The surface this antibody covers is a stretch of two helices and the loop and short strand between them, on an ATP-cone domain-containing protein. It offers an acidic patch, several lysines and an exposed tryptophan. Our binder is an Fv, a heavy and a light variable domain.

Target sequence: MPKTVIKKDGRKEPFIKEKIVVSAVKSGASVEVARDIAEKIEEHPKDEIKTLWIRKQVSDELKLHNPDWLKRWYSYDKNVKRLHKYGY

Starting antibody: VH: QVQLQQSGAELVRPGTSVKVSCKASGYDFYYNDMEWIKQRPGQGLEWIGVILPYEDFTNYNEKFRVKATLTADKSSSTAYMQLSSLTSDDSAVYFCARWRDRYWGQGTLVTVSA VL: DIVMTQAAPSVPVTPGESVSISCRSSKSLEKEKGTNRLFWFLQRPGQSPQVLIYRASNRASGVPDRFSGSGSGTAFTLRISRVEAEDVGVYYCMQSLEQPYTFGSGTRLEIK

Folding the sequences together gives this model.
């Protein structure tokens, strides 16, 4: 079960599933769907996971539900996460 | 469409090894977990383990840690399970699955007979 | 390992009626605040198992609303209303709280 996230530059931070929930909701998902996505990722058996892998999982799940959510997620990822407030 | 195509039935002798394949298509094989499940006749389901081809991560049910070896080949999008030192208790149907997403292989029957 | 118990090996039902299938765990499956790590599967004759219910009460995509899951902690129930012939098969519960994931022994639904 994830406890640590490894960033692209090698820094480590705690795994906080709520960052995934917020990112999914801001992309258009309902709270219920966003929670389902975050909990699926949380069930992964590996203790240390990479940001790239998390982002791939989130984007794939959003695409399966609604391709428009994926497009909004990319916009959010590009523009909002540069402020270091939300998600991964 | 997502498909998981498993190799055909195996009839093998005790003490030998067998390797079951699971060819994936229709999704990104490298970044997604593949899980293996055993079903013996008249008995329920047993989770064997998981492989994530990304970084070659594996985790096993301790019951199967010595019996089963999970591997993956990215270039062919194929997961493998090798069963070693076969006994009659290994006679079963074996599934590869992304079961949370409702994608299952068709199952591979392994029969261990003297 | 968490032991999953399905006490009834089979349950007979008349088409159109409702049936409940029970599952118990040796340990609470509640991870946090009402989240229970419990799946229900159906395996129809000659087919691979398929998820019906995840996290105790959420229907998987494409599953009819006559299937419902309930319960929490160590006791769970799958309810099937207006049973149809296509519902025949073996129903398994599985815990996903911790690896190794473990299944109940299964409950066969049989038409009377």
């Amino acid at each position: 079960m994830p406890k640590t996230v490894i960033k692209k530059d090698g820094r480590k931070e705690p795994f906080i599933k709520e960052k995934i929930v917020v990112s999914a909701v801001k992309s258009g998902a309902s709270v219920e769907v966003a929670r389902d996505i975050a909990e699926k990722i949380e069930e992964h058996p590996k203790d240390e996971i990479k940001t790239l892998w998390i982002r791939k999982q989130v984007s794939d799940e959003l695409k399966l539900h609604n391709p428009d959510w994926l497009k909004r997620w990319y916009s959010y990822d590009k523009n909002v996460k540069r402020l270091h407030k939300y998600g991964y | 469409q997502v498909q998981l195509q498993q190799s055909g039935a195996e009839l093998v002798r005790p003490g030998t090894s067998v390797k079951v394949s699971c060819k994936a298509s229709g999704y990104d094989f490298y970044y997604n977990d593949m899980e293996w499940i055993k079903q013996r006749p008249g008995q329920g389901l047993e989770w064997i383990g998981v492989i994530l081809p990304y970084e070659d991560f594996t985790n096993y049910n301790e019951k199967f840690r010595v019996k089963a070896t999970l591997t993956a080949d990215k270039s062919s999008s194929t997961a493998y399970m090798q069963l070693s030192s076969l006994t009659s208790d290994d006679s079963a149907v074996y599934f590869c699955a992304r079961w949370r997403d409702r994608y299952w292989g068709q199952g591979t029957l392994v029969t261990v007979s003297a | 390992d968490i032991v999953m118990t399905q006490a009834a090996p089979s349950v007979p039902v008349t088409p159109g009626e409702s049936v409940s299938i029970s599952c118990r765990s040796s340990k609470s499956l509640e991870k946090e605040k009402g989240t229970n790590r419990l799946f229900w599967f159906l395996q129809r004759p000659g087919q691979s198992p398929q998820v019906l219910i995840y996290r105790a009460s959420n229907r998987a995509s494409g599953v009819p609303d006559r299937f419902s899951g309930s319960g929490s902690g160590t006791a769970f129930t799958l309810r099937i209303s207006r049973v149809e012939a296509e519902d025949v098969g073996v129903y398994y519960c599985m815990q996903s709280l911790e690896q190794p994931y473990t299944f109940g022994s299964g409950t066969r639904l049989e038409i009377k």

Every structure and outcome here comes from computation, and none from an experiment. Numbering runs sequentially along each chain, with no antibody scheme. Antibody residues are labelled heavy or light, and all others belong to the target.

At the outset, the light chain faces the acidic D36, E39, E42 and E43, while the heavy chain reaches from the H44–K46 loop across K50 to W53, K56 and Q57. A script picks the swaps, and each candidate is built on and compared with the best design so far, which we call the template.

## Candidate 1

We begin in CDR-L1 with light K31→Y, which is predicted to bind far worse. The lysine lies against M1 and E42, a natural place for a flexible, positive side chain. Tyrosine is bulky and neutral, which may suit that acidic edge poorly, but the variant yields no reliable pose to inspect.

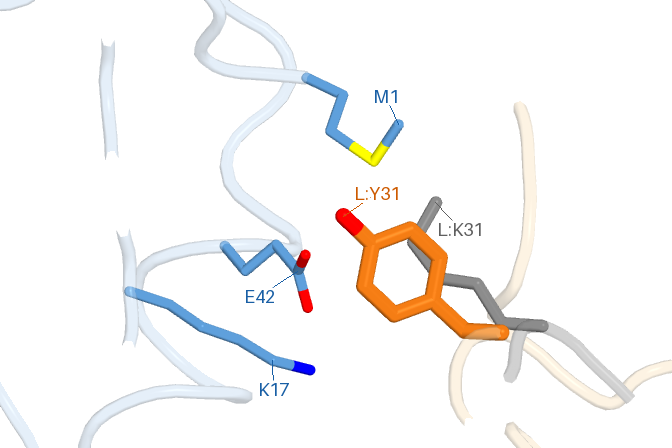
Light K31→Y laid onto the earlier design's pose near M1, K17 and E42, with the old side chain gray, the new one orange and target residues blue. These views use one predicted model apiece and draw its polar contacts as dashes; the description keeps to bonds found in a majority of the models.

## Candidate 2

Heavy D28→N and heavy Y31→L, both in CDR-H1, come with light R37→K in CDR-L1. Predicted binding is far worse. In the template, heavy D28 forms a salt bridge with K56, heavy Y31 rests on that same lysine, and light R37 bridges to E42 and E43. The swaps remove a charge, a ring and arginine's broad hydrogen-bonding head. With the docking uncertain, we cannot divide the blame.

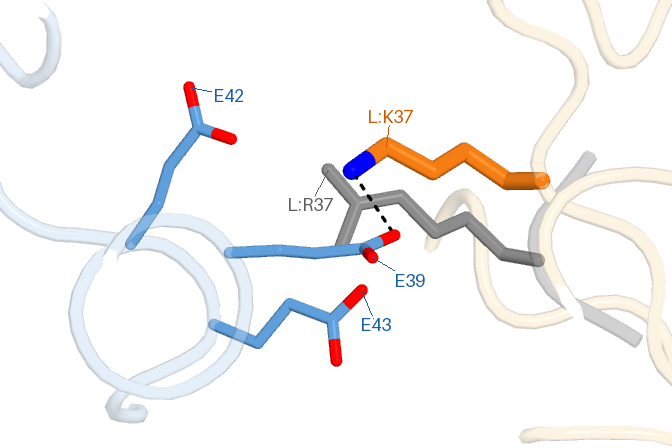
Light R37→K beside E39, E42 and E43.

## Candidate 3

Heavy Y31→F, on its own, is predicted to bind worse. Besides touching K56, the tyrosine makes backbone hydrogen bonds with W53 and Q57. Phenylalanine lacks only the hydroxyl, yet the complex cannot be modelled with confidence, and the contacts offer no explanation.

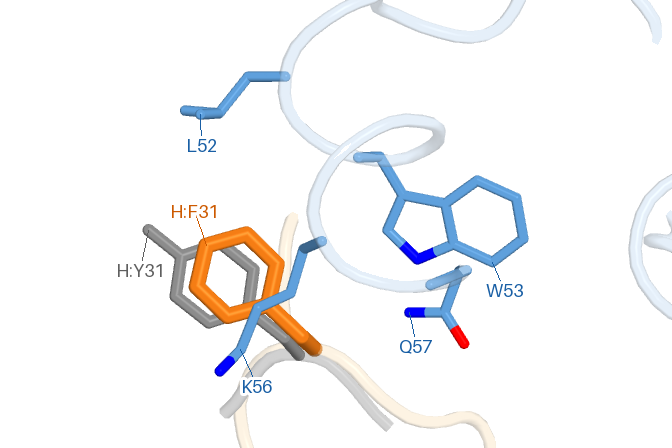
Heavy Y31→F with L52, W53, K56 and Q57.

## Candidate 4

Now take heavy L52→M in CDR-H2, light T35→H in CDR-L1 and light S96→K in CDR-L3. Predicted binding stays about the same. The methionine leans on P45 where leucine leaned on H44. The histidine hydrogen-bonds to E39, which threonine only grazed, and the lysine finds no lasting partner.

Elsewhere, heavy R100 gains a salt bridge to D36, while those from heavy E55 to K50 and heavy D101 to K40 disappear. Gains and losses may simply cancel, and we keep the starting template.

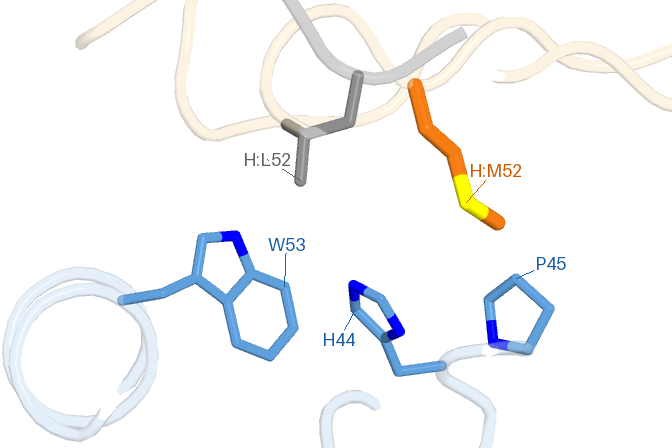
Heavy L52→M near H44, P45 and W53.

## Candidate 5

With heavy D33→P, in CDR-H1, the antibody is predicted to bind better. The aspartate only brushes H44, and the proline has no steady contact of its own. The gain appears in CDR-H3, where heavy W99 now settles against E43, H44 and P45.

An unfavorable approach of heavy R98 to K40 also goes, as do the salt bridges from heavy E55 to K50 and heavy R100 to E43. Plausibly, a rigid, uncharged residue helps the neighboring tryptophan seat itself. This becomes the template.

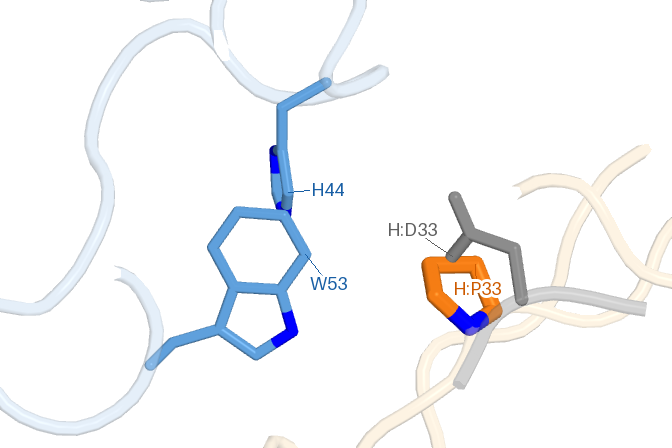
Heavy D33→P near H44 and W53.

## Candidate 6

Heavy Y31→D is predicted to bind worse than the new template. Aspartate gains a salt bridge to K56 and keeps the backbone hydrogen bond with W53, but gives up the bond with Q57 and the ring's packing on W53 and K56. An exposed charge pair seems a poor trade for that broad contact.

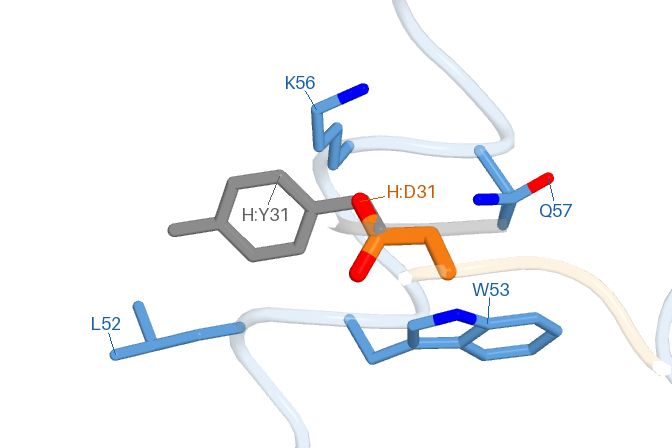
Heavy Y31→D with L52, W53, K56 and Q57.

## Candidate 7

Heavy Y31→F returns, now alongside heavy P33, and predicted binding is essentially unchanged. Phenylalanine preserves both backbone hydrogen bonds and lies against W53 and K56 just as tyrosine does. The hydroxyl looks dispensable here, although the swap fared worse in the starting design, so context matters. The template keeps its tyrosine.

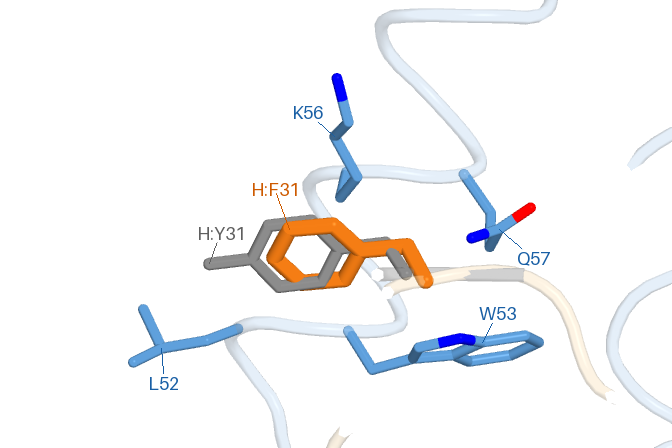
Heavy Y31→F beside L52, W53, K56 and Q57.

## Candidate 8

Back in CDR-L1, light E32→I is predicted to bind far worse. The glutamate sits close to the like charges of E39 and E42, but it also forms a salt bridge with K17. Isoleucine removes both repulsion and attraction, and no dependable pose emerges. The bridge may be worth more than the repulsion costs.

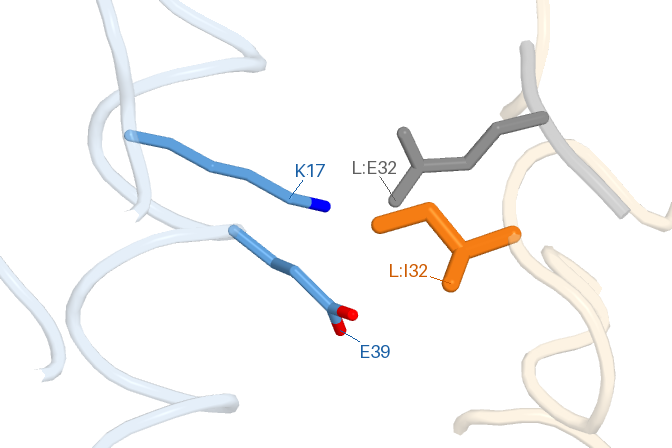
Light E32→I near K17 and E39.

## Candidate 9

This candidate combines heavy Y31→E, heavy R100→K in CDR-H3 and light K31→N, and the prediction is far worse binding. In the template, heavy Y31 covers W53 and K56, heavy R100 pairs with E61, and light K31 just reaches E42. Losing the ring echoes the aspartate result, but with several swaps and no trustworthy structure, that remains a guess.

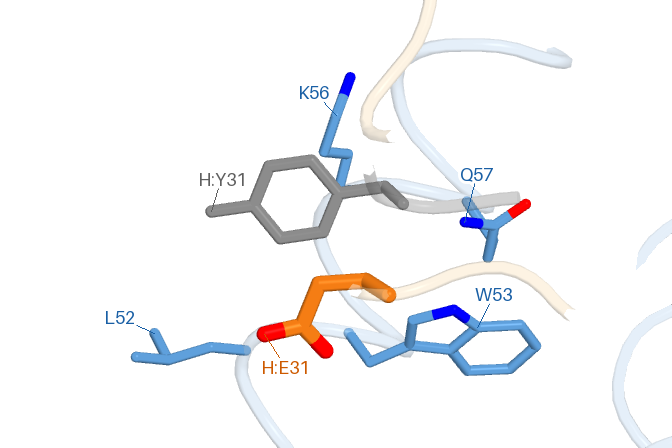
Heavy Y31→E with L52, W53, K56 and Q57.

## Candidate 10

Heavy L52→H is predicted to bind worse. The leucine now rests on P45, whereas histidine turns to H44 and the pose shifts. Heavy V50 loses P45, heavy W99 loses E43 and H44, and heavy D28 comes near the like-charged D60.

New links from heavy E55 to H44 and heavy R98 to E61 do not make up for this. A stiff, polar ring at this position appears to disturb the fit around the target's loop.

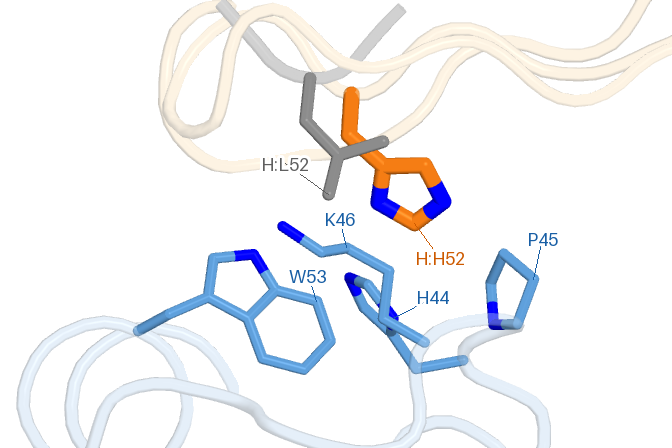
Heavy L52→H near H44, P45, K46 and W53.

## Candidate 11

For light Q99→Y, in CDR-L3, we again get worse predicted binding. Glutamine scarcely reaches P45, and tyrosine packs against it, as aromatic rings often do with proline. But the antibody shifts, and heavy W99 comes away from E43, H44 and P45. The added contact seems to cost a more valuable one.

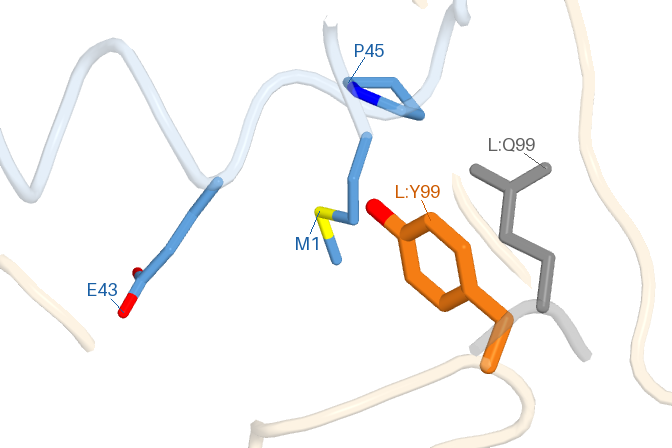
Light Q99→Y with M1, E43 and P45.

## Candidate 12

Heavy F57→W in CDR-H2, light E32→W and light R55→N in CDR-L2 together are predicted to bind worse. The heavy tryptophan adds P45 to the existing contact with K46. The light one lies against K17 and E42, without glutamate's salt bridge.

Light R55 bridges to D36, E39 and E43, but asparagine manages only a hydrogen bond to E39. Heavy W99 also lets go of H44 and P45. The lost charge pairs are a likely cause, though no swap is isolated.

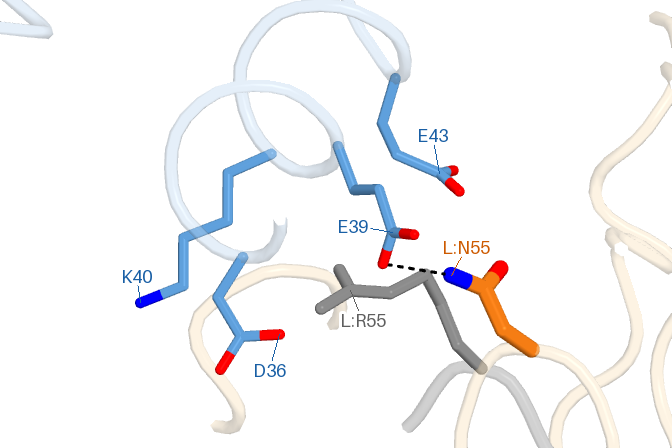
Light R55→N facing D36, E39, K40 and E43.

## Candidate 13

Next come heavy D28→A, heavy V50→L in CDR-H2 and light T35→G, with far worse predicted binding. Alanine cannot make the salt bridge to K56, and glycine lacks the hydroxyl of light T35, which hydrogen-bonds to E39. Leucine adds bulk where valine already meets P45. Any of these could matter, and the pose is too uncertain to say which.

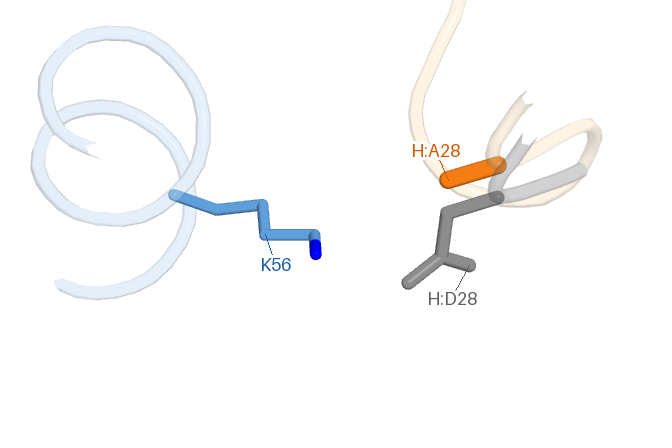
Heavy D28→A beside K56.

## Candidate 14

Heavy D28→Q alone is predicted to bind worse. Glutamine still touches K56 but cannot form the salt bridge. Heavy W99 loses E43, H44 and P45, even as heavy R100 and heavy D101 gain bridges to E43 and K40. The negative charge may help anchor this edge and so steady the rest of the interface.

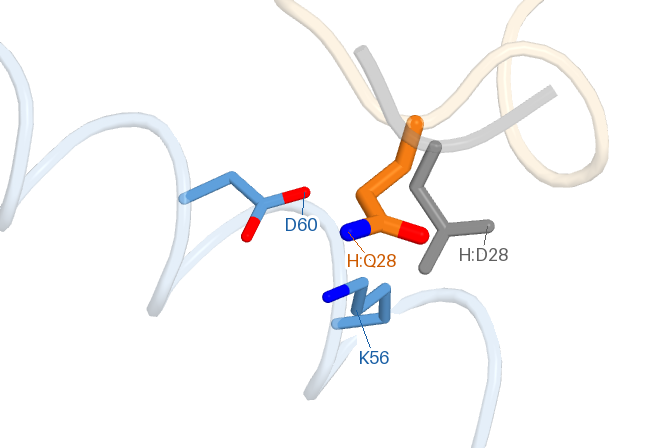
Heavy D28→Q near K56 and D60.

## Candidate 15

Light E32→Y gives worse predicted binding, with no convincing placement on the target. Like isoleucine and tryptophan before it, tyrosine cannot pair with the charge of K17. All of these results fit the idea that the glutamate earns its place despite its acidic neighbors.

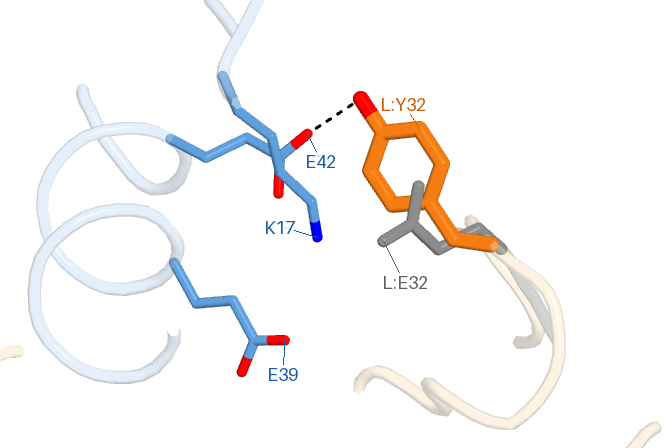
Light E32→Y with K17, E39 and E42.

## Candidate 16

Heavy L52→A, heavy E55→Y and heavy F57→Y all fall in CDR-H2, and this candidate is predicted to bind far better. Heavy E55 had a salt bridge to K46 and touched K50. Its replacement, tyrosine, nestles among H44, K46, I49, K50 and W53 and hydrogen-bonds to the backbone of K50.

Heavy Y57 covers P45 as well as K46. The alanine withdraws from P45 and only skims H44, while heavy P33 now meets both. Light R37 loses a hydrogen bond to the backbone of E39.

Lysines have long hydrocarbon stems that suit a ring, and the alanine may make room. Heavy Y55 shows the most new contact, but the credit belongs to the set, which we carry forward as the template.

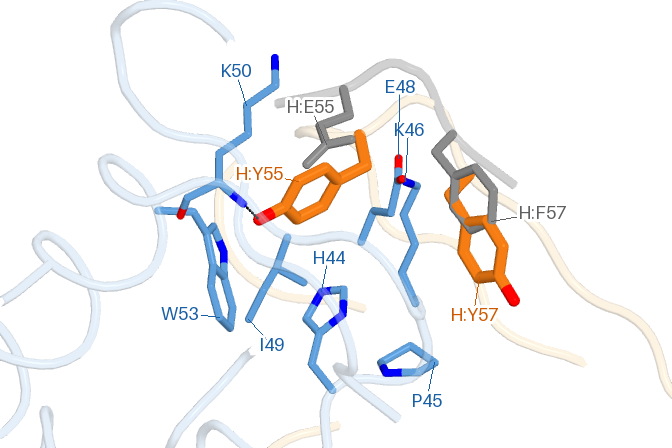
Heavy E55→Y and heavy F57→Y along H44, P45, K46, I49, K50 and W53.

## Candidate 17

In CDR-H3, heavy R100→H is predicted to bind better. The arginine reaches out to hydrogen-bond with Q57 and form a salt bridge with E61. Histidine instead lies against K40 and hydrogen-bonds to E43. A compact, mostly neutral ring may sit more easily by that lysine while still serving the glutamate. We adopt it into the template.

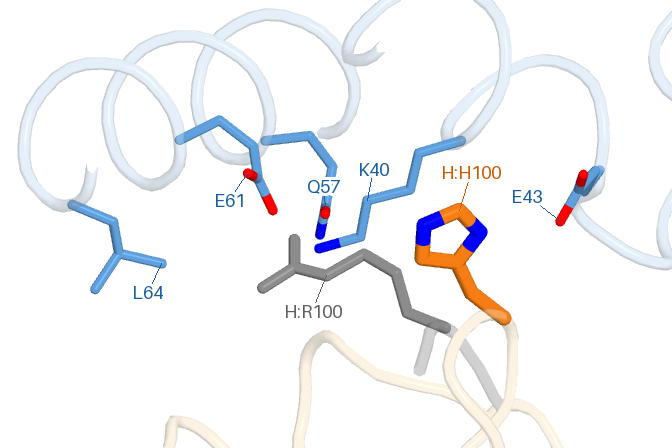
Heavy R100→H among K40, E43, Q57 and E61.

## Candidate 18

We try heavy Y31→F on this template, and predicted binding is about level. The backbone hydrogen bonds with W53 and Q57 persist, as does the packing on W53 and K56. In this setting too, the ring seems to do the work. The tyrosine stays.

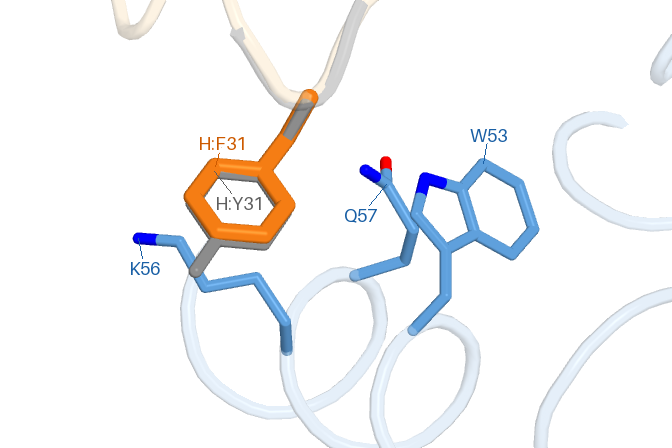
Heavy Y31→F with W53, K56 and Q57.

## What this target wants

The best design is candidate 17, carrying heavy D33→P, L52→A, E55→Y, F57→Y and R100→H, with the light chain unchanged. It has a confidently modelled interface and is predicted to bind far better than the start.

Final antibody: VH: QVQLQQSGAELVRPGTSVKVSCKASGYDFYYNPMEWIKQRPGQGLEWIGVIAPYYDYTNYNEKFRVKATLTADKSSSTAYMQLSSLTSDDSAVYFCARWHDRYWGQGTLVTVSA VL: DIVMTQAAPSVPVTPGESVSISCRSSKSLEKEKGTNRLFWFLQRPGQSPQVLIYRASNRASGVPDRFSGSGSGTAFTLRISRVEAEDVGVYYCMQSLEQPYTFGSGTRLEIK

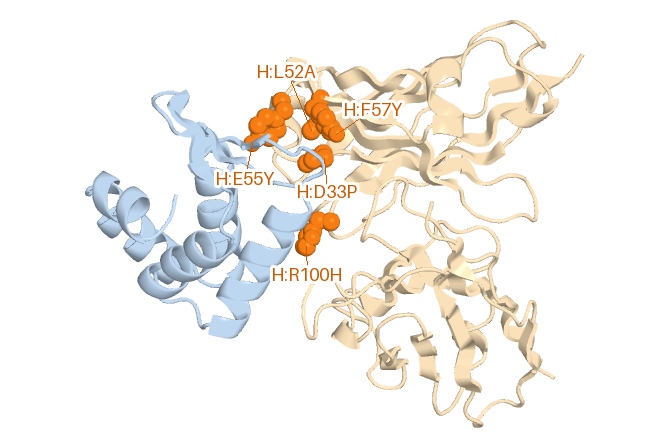
The whole final complex, with the target pale blue, the binder pale orange and side chains that differ from the start as orange spheres.

In the middle of the site, the predictions favor rings. Heavy Y55 and Y57, introduced with the small heavy A52, join heavy Y54 in covering the stretch from H44 to W53. Heavy P33 and V50 meet the target's loop, heavy W99 lies across K40, E43, H44 and W53, and heavy H100 serves K40 and E43. Heavy position 31 wants an aromatic against W53 and K56, with tyrosine the safer choice across templates.

Around that center, they favor matched charges: heavy D28 for K56, light E32 for K17, and light R37 and R55 for the acidic patch from D36 to E43, although those arginines were only ever changed alongside other residues.

The predictions argue against neutralizing those charges, trading the ring at heavy 31 for an acid, or placing tyrosine at light 31. They also disfavor histidine at heavy 52 and tyrosine at light 99, where a new local contact comes with a shifted pose and heavy W99 losing its hold on the target.